# Minibinder variants against a Pseudidiomarina polyketide cyclase/dehydrase

Target, a polyketide cyclase/dehydrase from Pseudidiomarina: MIKSAGFKLIVALATVTFTVSAAAEVTDSRHDGFTLNFERRLPVNPVGAFAAMTSEIDNWWIAAHTWYGDSQNMYLDAKLGGCLCEVAKQGQTEHLRVIKVEPGKLIRFSGGLGPLQGEGLHGVMDWRLQATDDPNQSILKVYYRVGGYSPNDLSEWAPAVDGVLQQQMDSLKAYLEQ

Starting binder, 72 residues: LKEKPIEEYMTGEELGDLTDDEMALVYRLYDKLMRAHERRELGEGDPDDVEQMIRDAEAELKEAIREIRAAK

Backbone model:
């Protein structure tokens, strides 16, 4: 009687662990509205971050997310009744209206960003800055709440709007790291 | 005169120590300077007048910073 030794090979699957950066944050989503919240750590004090977000917006706002295709047409007039505006040869648009400004701390907008504009929707967006214990850092907190009547399910739009805002703030962060 | 980030005028530690009124003033003067740089980039207005606007806005910012530093 010949005894064969069976060897069972146990294949260890390597677990790929990857770190997910600050999550995309649709925090509330309904047929008639949604809320977005997320944050970024920026390598600049709050006043410098505020200046980059506002006065320097044409340097980092992504051209693919403009109506007329050129980031140089973008500007932000960071005062009460000012706008995040785009002015080109082809036309003009108010992306958002400025409704509150606390320099180095907060800018608050009203309006519907991108395709939301033509849908008769109302939105409130905050870009809020916090200091850290590092004087060369700040935390940017982004809030956007959108609502109103729509024949479309607004919960289906929330991920795309969140994705665009995430891309813009990643562009701002990359601009500040140069 | 080249466009400079605000950190070339005032350090991150100095900016962190500003009062709310000082922060609002510094930002407003820096934004005025950035608006003048934007006009030059766009080719708006008389080039010599725009260059003078940039110099005047930078001088105003530097003077405000000097006064803030002197009051510390």
């Amino acid at each position: 009687m010949i005894k064969s030794a069976g060897f069972k090979l146990i294949v260890a699957l390597a677990t790929v662990t990857f770190t997910v950066s600050a999550a995309a944050e649709v925090t509330d989503s309904r047929h008639d509205g949604f809320t977005l919240n997320f944050e970024r750590r920026l390598p600049v004090n709050p006043v410098g971050a505020f200046a980059a977000m506002t006065s320097e917006i044409d340097n980092w706002w992504i051209a693919a997310h403009t109506w007329y295709g050129d980031s140089q047409n973008m500007y932000l007039d960071a005062k009460l009744g000012g706008c995040l505006c785009e002015v080109a040869k082809q036309g003009q648009t108010e992306h958002l209206r400025v409704i509150k400004v606390e320099p180095g701390k907060l800018i608050r907008f009203s309006g519907g960003l991108g395709p939301l504009q033509g849908e008769g929707l109302h939105g409130v967006m905050d870009w809020r800055l916090q200091a850290t214990d590092d004087p060369n850092q700040s935390i940017l907190k982004v809030y956007y709440r959108v609502g109103g009547y729509s024949p479309n399910d607004l919960s289906e739009w929330a991920p795309a709007v969140d994705g665009v805002l995430q891309q813009q703030m990643d562009s701002l962060k990359a601009y500040l790291e140069q | 005169l080249k466009e400079k980030p605000i950190e070339e005028y005032m350090t991150g530690e100095e900016l962190g120590d500003l009062t709310d009124d000082e922060m609002a003033l510094v930002y407003r003067l820096y934004d005025k300077l950035m608006r003048a740089h934007e006009r030059r980039e766009l080719g708006e207005g008389d080039p010599d007048d725009v260059e003078q606007m940039i110099r005047d806005a930078e001088a105003e910012l530097k003077e405000a910073i000097r006064e803030i530093r002197a009051a510390k």

The target site combines a nonpolar patch (V47, F50, A51, P103) with polar residues such as N45, S55, Q72 and Y75. Its charged residues are the acids E56, D58 and D77 and the basic K105.

All structures and effects here are computed, not measured, with each outcome resting on a rating of the predicted interface. Each round modifies the best design so far, called the reference. The starting binder has no reliable placement on the target.

## Round 1: L15A

Binder L15, in helix 1, has no assignable partner. Basically, L15A pushes predicted binding neither up nor down, and the reference stays. Trimming the side chain leaves the placement uncertain.

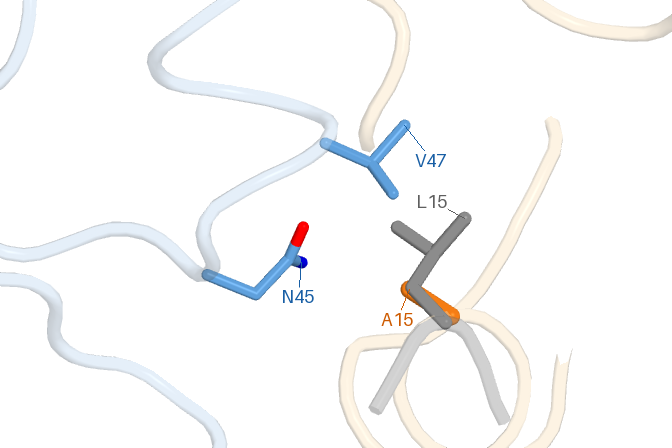
L15A near target N45 and V47, with the old side chain gray, the new one orange and target residues blue. Here and below, any dashes link polar atoms that lie close in one sampled model; the text follows the consensus of the predictions, so the two can differ.

## Round 2: E13L

Leucine replaces binder E13, a helix 1 acid whose contacts are unknown. E13L leaves the modelled hold on the target looser than that of the reference. The charge may be useful, but there is no dependable structure to show how.

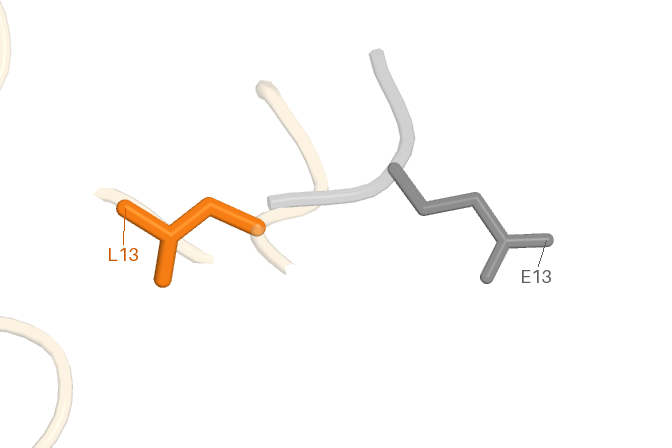
E13L, with the old binder overlaid on the new pose and no target residue close enough to draw.

## Round 3: E7L/Y30R

Binder E7 lies in a loop and Y30 in helix 2, both without established partners. E7L/Y30R versus the reference in predicted binding: advantage to the reference. The variant's pose is unresolved, and the two effects cannot be separated.

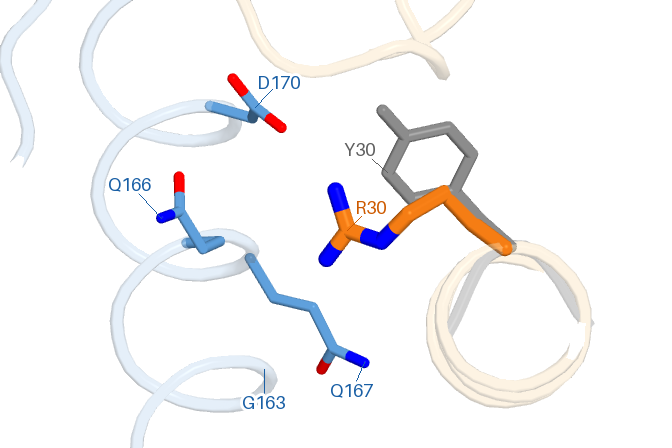
Y30R near target G163, Q166, Q167 and D170, with the old binder overlaid on the new pose.

## Round 4: R35I

Binder R35, in helix 2, trades its long, charged side chain for a branched hydrocarbon. Note that R35I is expected to weaken the complex. Neither residue has trustworthy contacts, though lost charge or isoleucine's lower helix propensity could contribute.

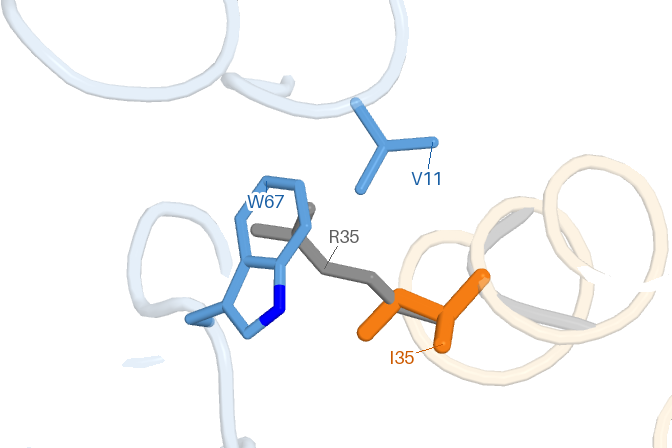
R35I near target V11 and W67, with the old binder overlaid on the new pose.

## Round 5: Y27N

A small amide replaces the ring of binder Y27 in helix 2. Given Y27N, the variant is expected to fall short of the reference in binding. Contacts are uncertain before and after, so a need for nonpolar surface here is only an inference.

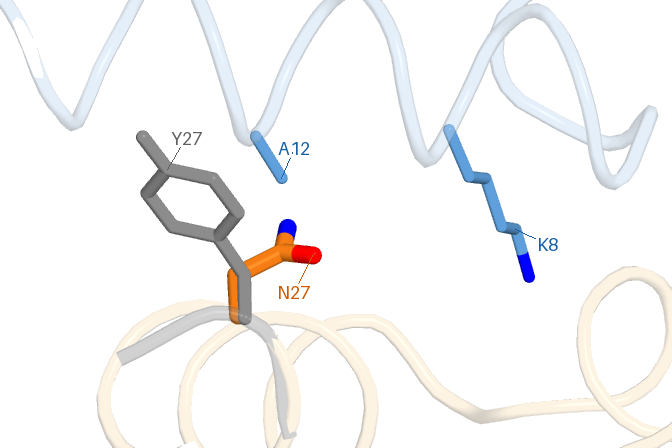
Y27N near target K8 and A12, with the old binder overlaid on the new pose.

## Round 6: D20W/Y27D

Binder helix 2 exchanges an acid for an aromatic at position 20, and the reverse at 27. Basically, D20W/Y27D pushes computed binding downward. Neither design docks convincingly, and either replacement could be responsible.

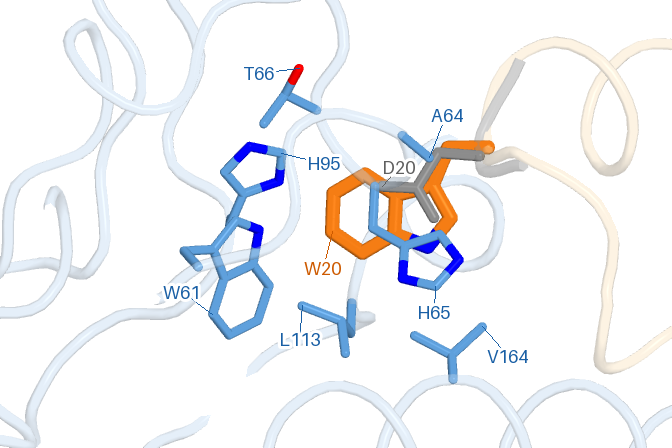
D20W near target W61, H65, H95 and L113, with the old binder overlaid on the new pose.

## Round 7: M34N

Binder M34, in helix 2 and without a known partner, becomes the shorter, polar asparagine. M34N leaves the predicted grip looser than that of the reference. No reliable contacts explain this, although asparagine is generally a poor helix former.

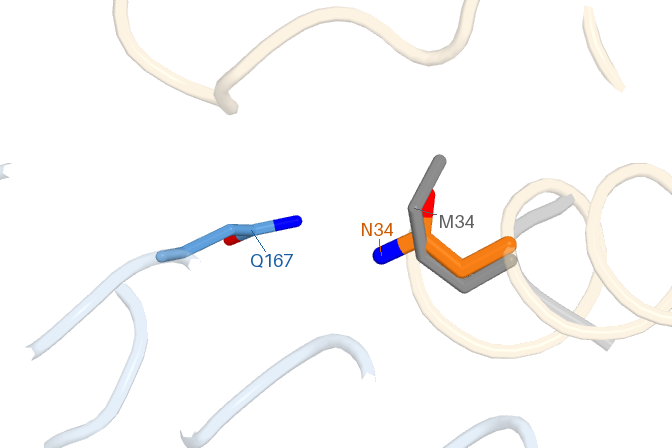
M34N near target Q167, with the old binder overlaid on the new pose.

## Round 8: R35L

Binder R35, its contacts undefined, now becomes leucine. R35L versus the reference in modelled binding: the reference has the advantage. The pose remains uncertain. Since leucine suits helices, loss of arginine's charged group is a likelier common explanation for R35I and R35L than helix destabilization.

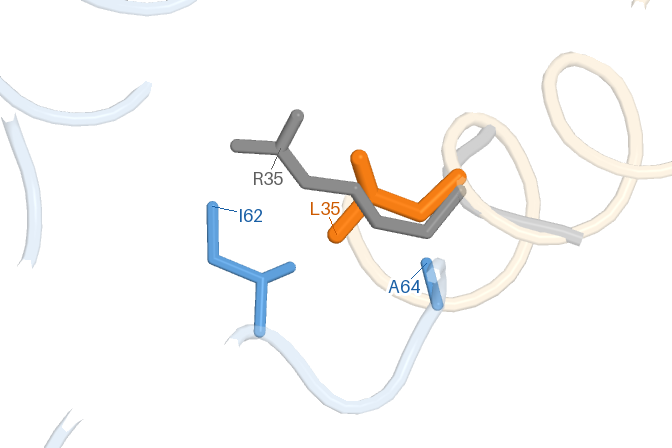
R35L near target I62 and A64, with the old binder overlaid on the new pose.

## Round 9: E41R

This replacement reverses the charge of binder E41, a helix 2 residue with no assignable contacts. E41R is expected to strengthen the complex, and the variant becomes the reference.

The binder now adopts a credible pose, with R41 forming a salt bridge to target D58. A glutamate in that position would probably be repelled, so the reversal may help fix the helix in place.

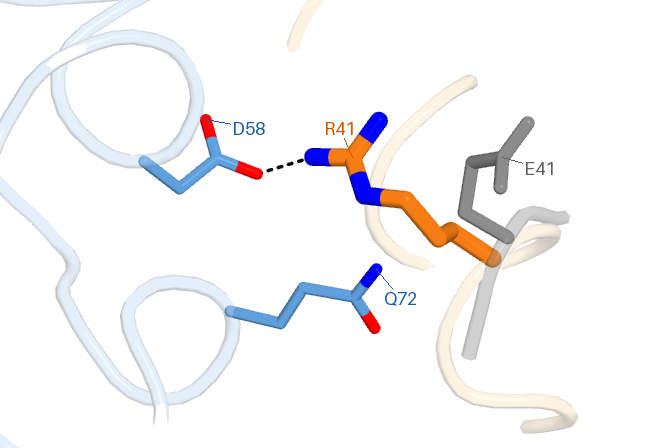
E41R with target D58 and Q72.

## Round 10: M23T

Binder M23, in helix 2, rests against target V47, P103 and G104. Given M23T, the variant is expected to far surpass the reference in binding, and it is carried forward.

T23 keeps the contacts with V47 and P103 but no longer reaches G104. Its compact side chain plausibly covers the nonpolar patch without crowding the target loop.

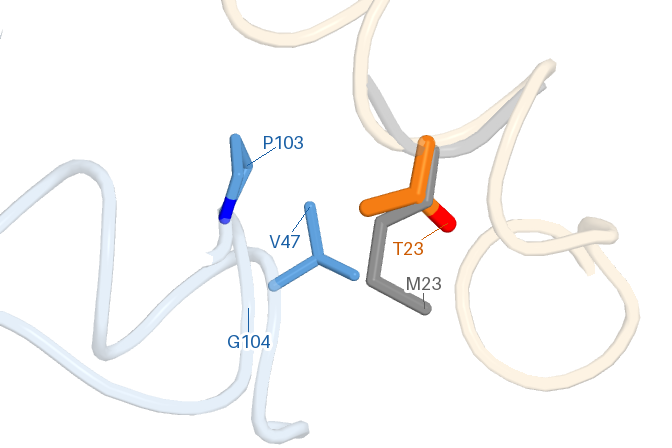
M23T with target V47, P103 and G104.

## Round 11: R35W

In the reference, binder R35 only grazes target S55, Y75 and L76. Basically, R35W pushes predicted binding sharply downward.

The variant loses its defined pose, which such light contacts hardly explain. Bulk may play a part, but all three hydrophobic replacements here fare worse, suggesting that a positive charge suits the neighborhood of target D77.

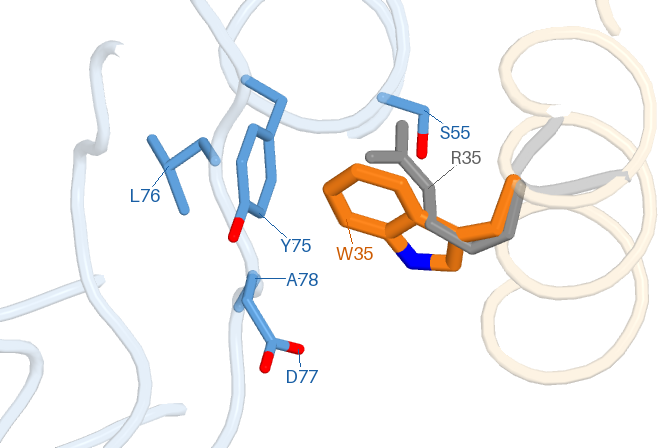
R35W overlaid on the earlier design's pose, with target S55, Y75, L76, D77 and A78.

## Round 12: D31H

Binder D31, in helix 2, hydrogen bonds to target S55. D31H leaves the computed hold far looser than that of the reference.

The variant cannot be placed with confidence. A short carboxylate is a good acceptor for a serine hydroxyl, and the larger imidazole probably cannot reproduce that geometry.

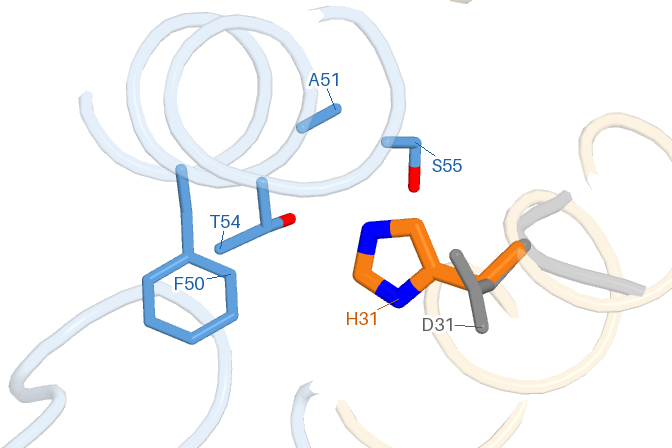
D31H overlaid on the earlier design's pose, with target F50, A51, T54 and S55.

## Round 13: E13W

Binder E13 now lies against P135 in a target loop. E13W versus the reference in predicted binding: a large advantage to the reference.

No dependable pose remains. Together with E13L, this suggests that the position prefers a flexible, polar residue despite its nonpolar neighbor.

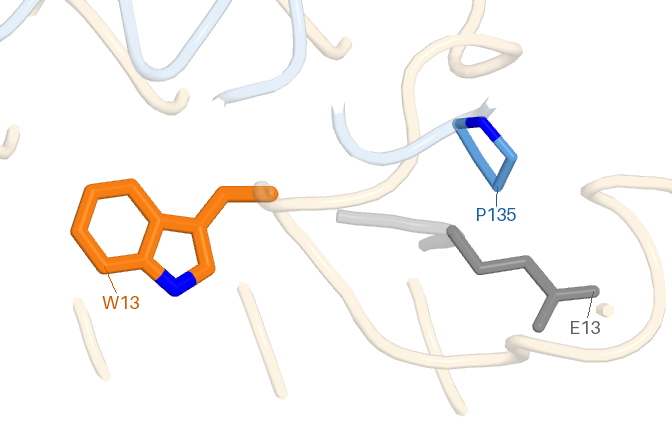
E13W overlaid on the earlier design's pose, with target P135.

## Round 14: E38R

Binder E38, about a helical turn from R41, leans on target Y75. Note that E38R is expected to strengthen the complex greatly, making this variant the reference.

R38 retains the Y75 contact and adds a salt bridge to target D58 and a hydrogen bond to the backbone of target Q72. Arginine likely fits because its long stem can lie along the ring while its positive tip reaches nearby oxygens.

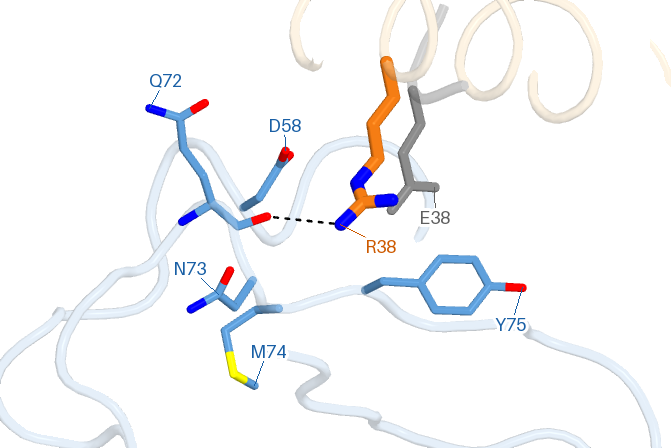
E38R with target D58, Q72, N73, M74 and Y75.

## Round 15: E13I

Binder E13, still touching target P135, becomes isoleucine. Given E13I, the variant is expected to bind less well than the reference.

I13 finds no lasting partner. Binder G12 loses its backbone hydrogen bond to target N45, binder L15 also leaves N45, and binder T23 leaves target V47. Binder M10, L15 and Y30 pick up target V47, P46 and S55, respectively. The interface seems to shift, and the new contacts apparently do not compensate.

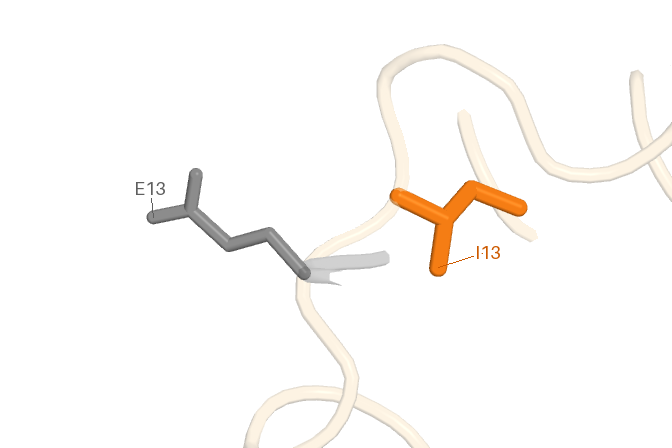
E13I, with the old binder overlaid on the new pose and no target residue within drawing range.

## Round 16: D49E

Binder D49, in helix 3, makes no persistent contact with the target. Basically, D49E leaves predicted binding about where it is, and the reference stays. E49 also lacks a partner, so a longer side chain of the same charge presumably matters little.

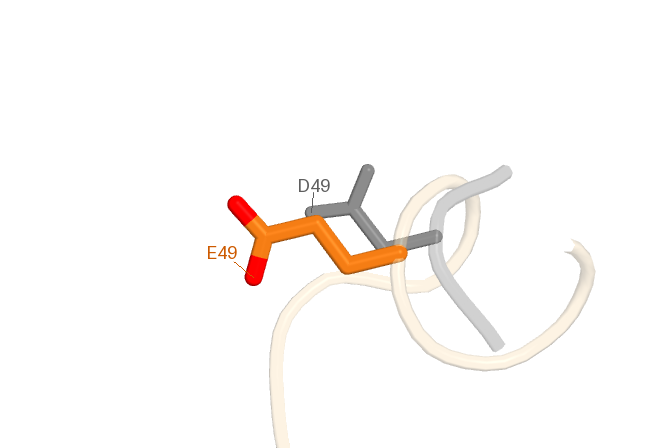
D49E, with no target residue near enough to show.

## Round 17: T23Y/R38S

Binder T23 sits against target V47 and P103, while binder R38 engages target D58, Q72 and Y75. T23Y/R38S leaves the modelled hold much looser than that of the reference.

Y23 touches V47, P103 and G104 and hydrogen bonds to the V47 backbone. S38 keeps Y75 but loses the salt bridge and the hydrogen bond. Elsewhere, binder E7, E13 and L15 part from target V44, P135 and N45, respectively. Binder I6 gains a backbone hydrogen bond to target E56 and binder Y30 meets target S55, but binder E3 approaches the like-charged target D58. Lost charge pairing at 38 and renewed bulk at 23 are both plausible causes, though neither is isolated.

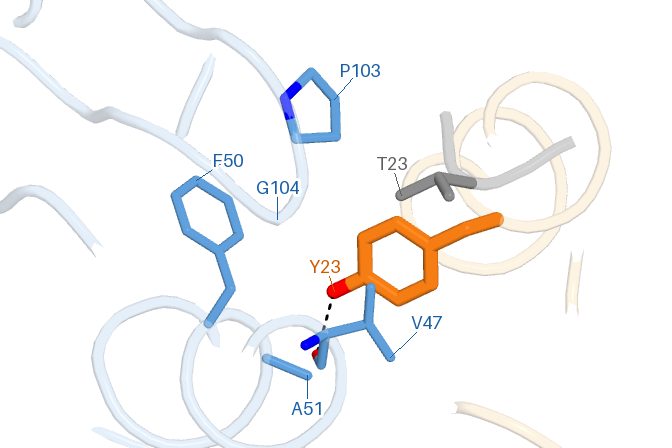
T23Y with target V47, F50, A51, P103 and G104.

## Round 18: Y27L/M34S

Binder Y27 contacts target F50, A51 and P103 and hydrogen bonds to T54, while binder M34 rests on target S55. Y27L/M34S versus the reference in predicted binding: advantage to the variant, and both replacements are kept.

L27 gives up the hydrogen bond but keeps the nonpolar contacts and adds target V47. S34 still touches S55. Binder K2, A24 and Y30 gain contacts with target N59, P103 and S55, respectively. Leucine may fit the patch better, consistent with the poorer showing of polar Y27N, or serine may let the helix settle closer. Neither can take the credit alone.

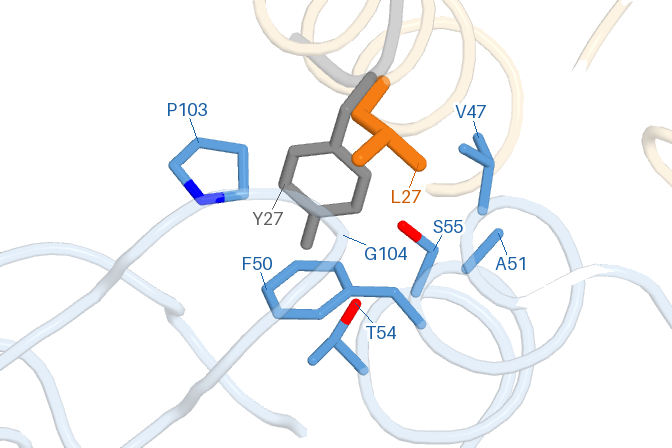
Y27L with target V47, F50, A51, T54 and P103 among the residues drawn.

## The resulting design

The best design overall carries M23T/Y27L/M34S/E38R/E41R. It has a confidently modelled interface and is predicted to bind far better than the start.

Its sequence: LKEKPIEEYMTGEELGDLTDDETALVLRLYDKLSRAHRRRRLGEGDPDDVEQMIRDAEAELKEAIREIRAAK

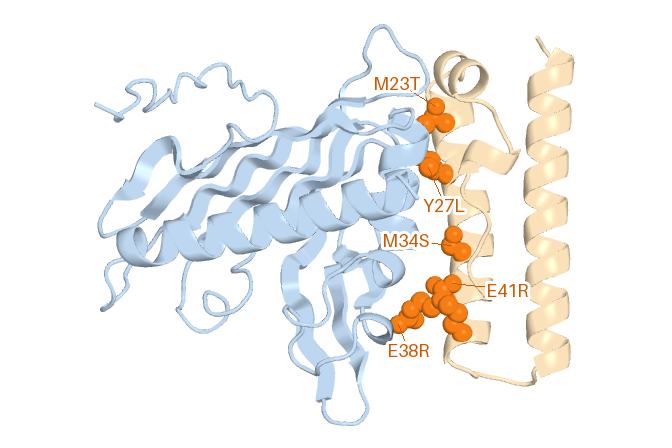
The whole final complex, with the target pale blue, the binder pale orange and side chains that differ from the start as orange spheres.

## What this target wants from a binder

The predictions favor a binder helix 2 that is compact where it crosses the nonpolar patch and positive toward its far end. Threonine at binder position 23 and leucine at 27 together cover target V47, F50, A51 and P103. Arginine is favored at 35, 38 and 41. In the final model, R35 pairs with target D77 and R41 with target D58, while R38 lies on target Y75 and hydrogen bonds to the backbones of Q72 and M74.

Between these regions, the predictions favor binder D31 as a hydrogen-bond partner for target S55, and they accept serine at 34 alongside L27. Binder D20 pairs with target K105 and binder Y30 hydrogen bonds to target E56, though neither is varied alone. In helix 1, glutamate is preferred at 13, beside target P135.

The predictions argue against hydrophobic replacements at binder positions 13 and 35, acids at 38 and 41, histidine at 31, asparagine at 27 or 34, and probably large side chains at 23.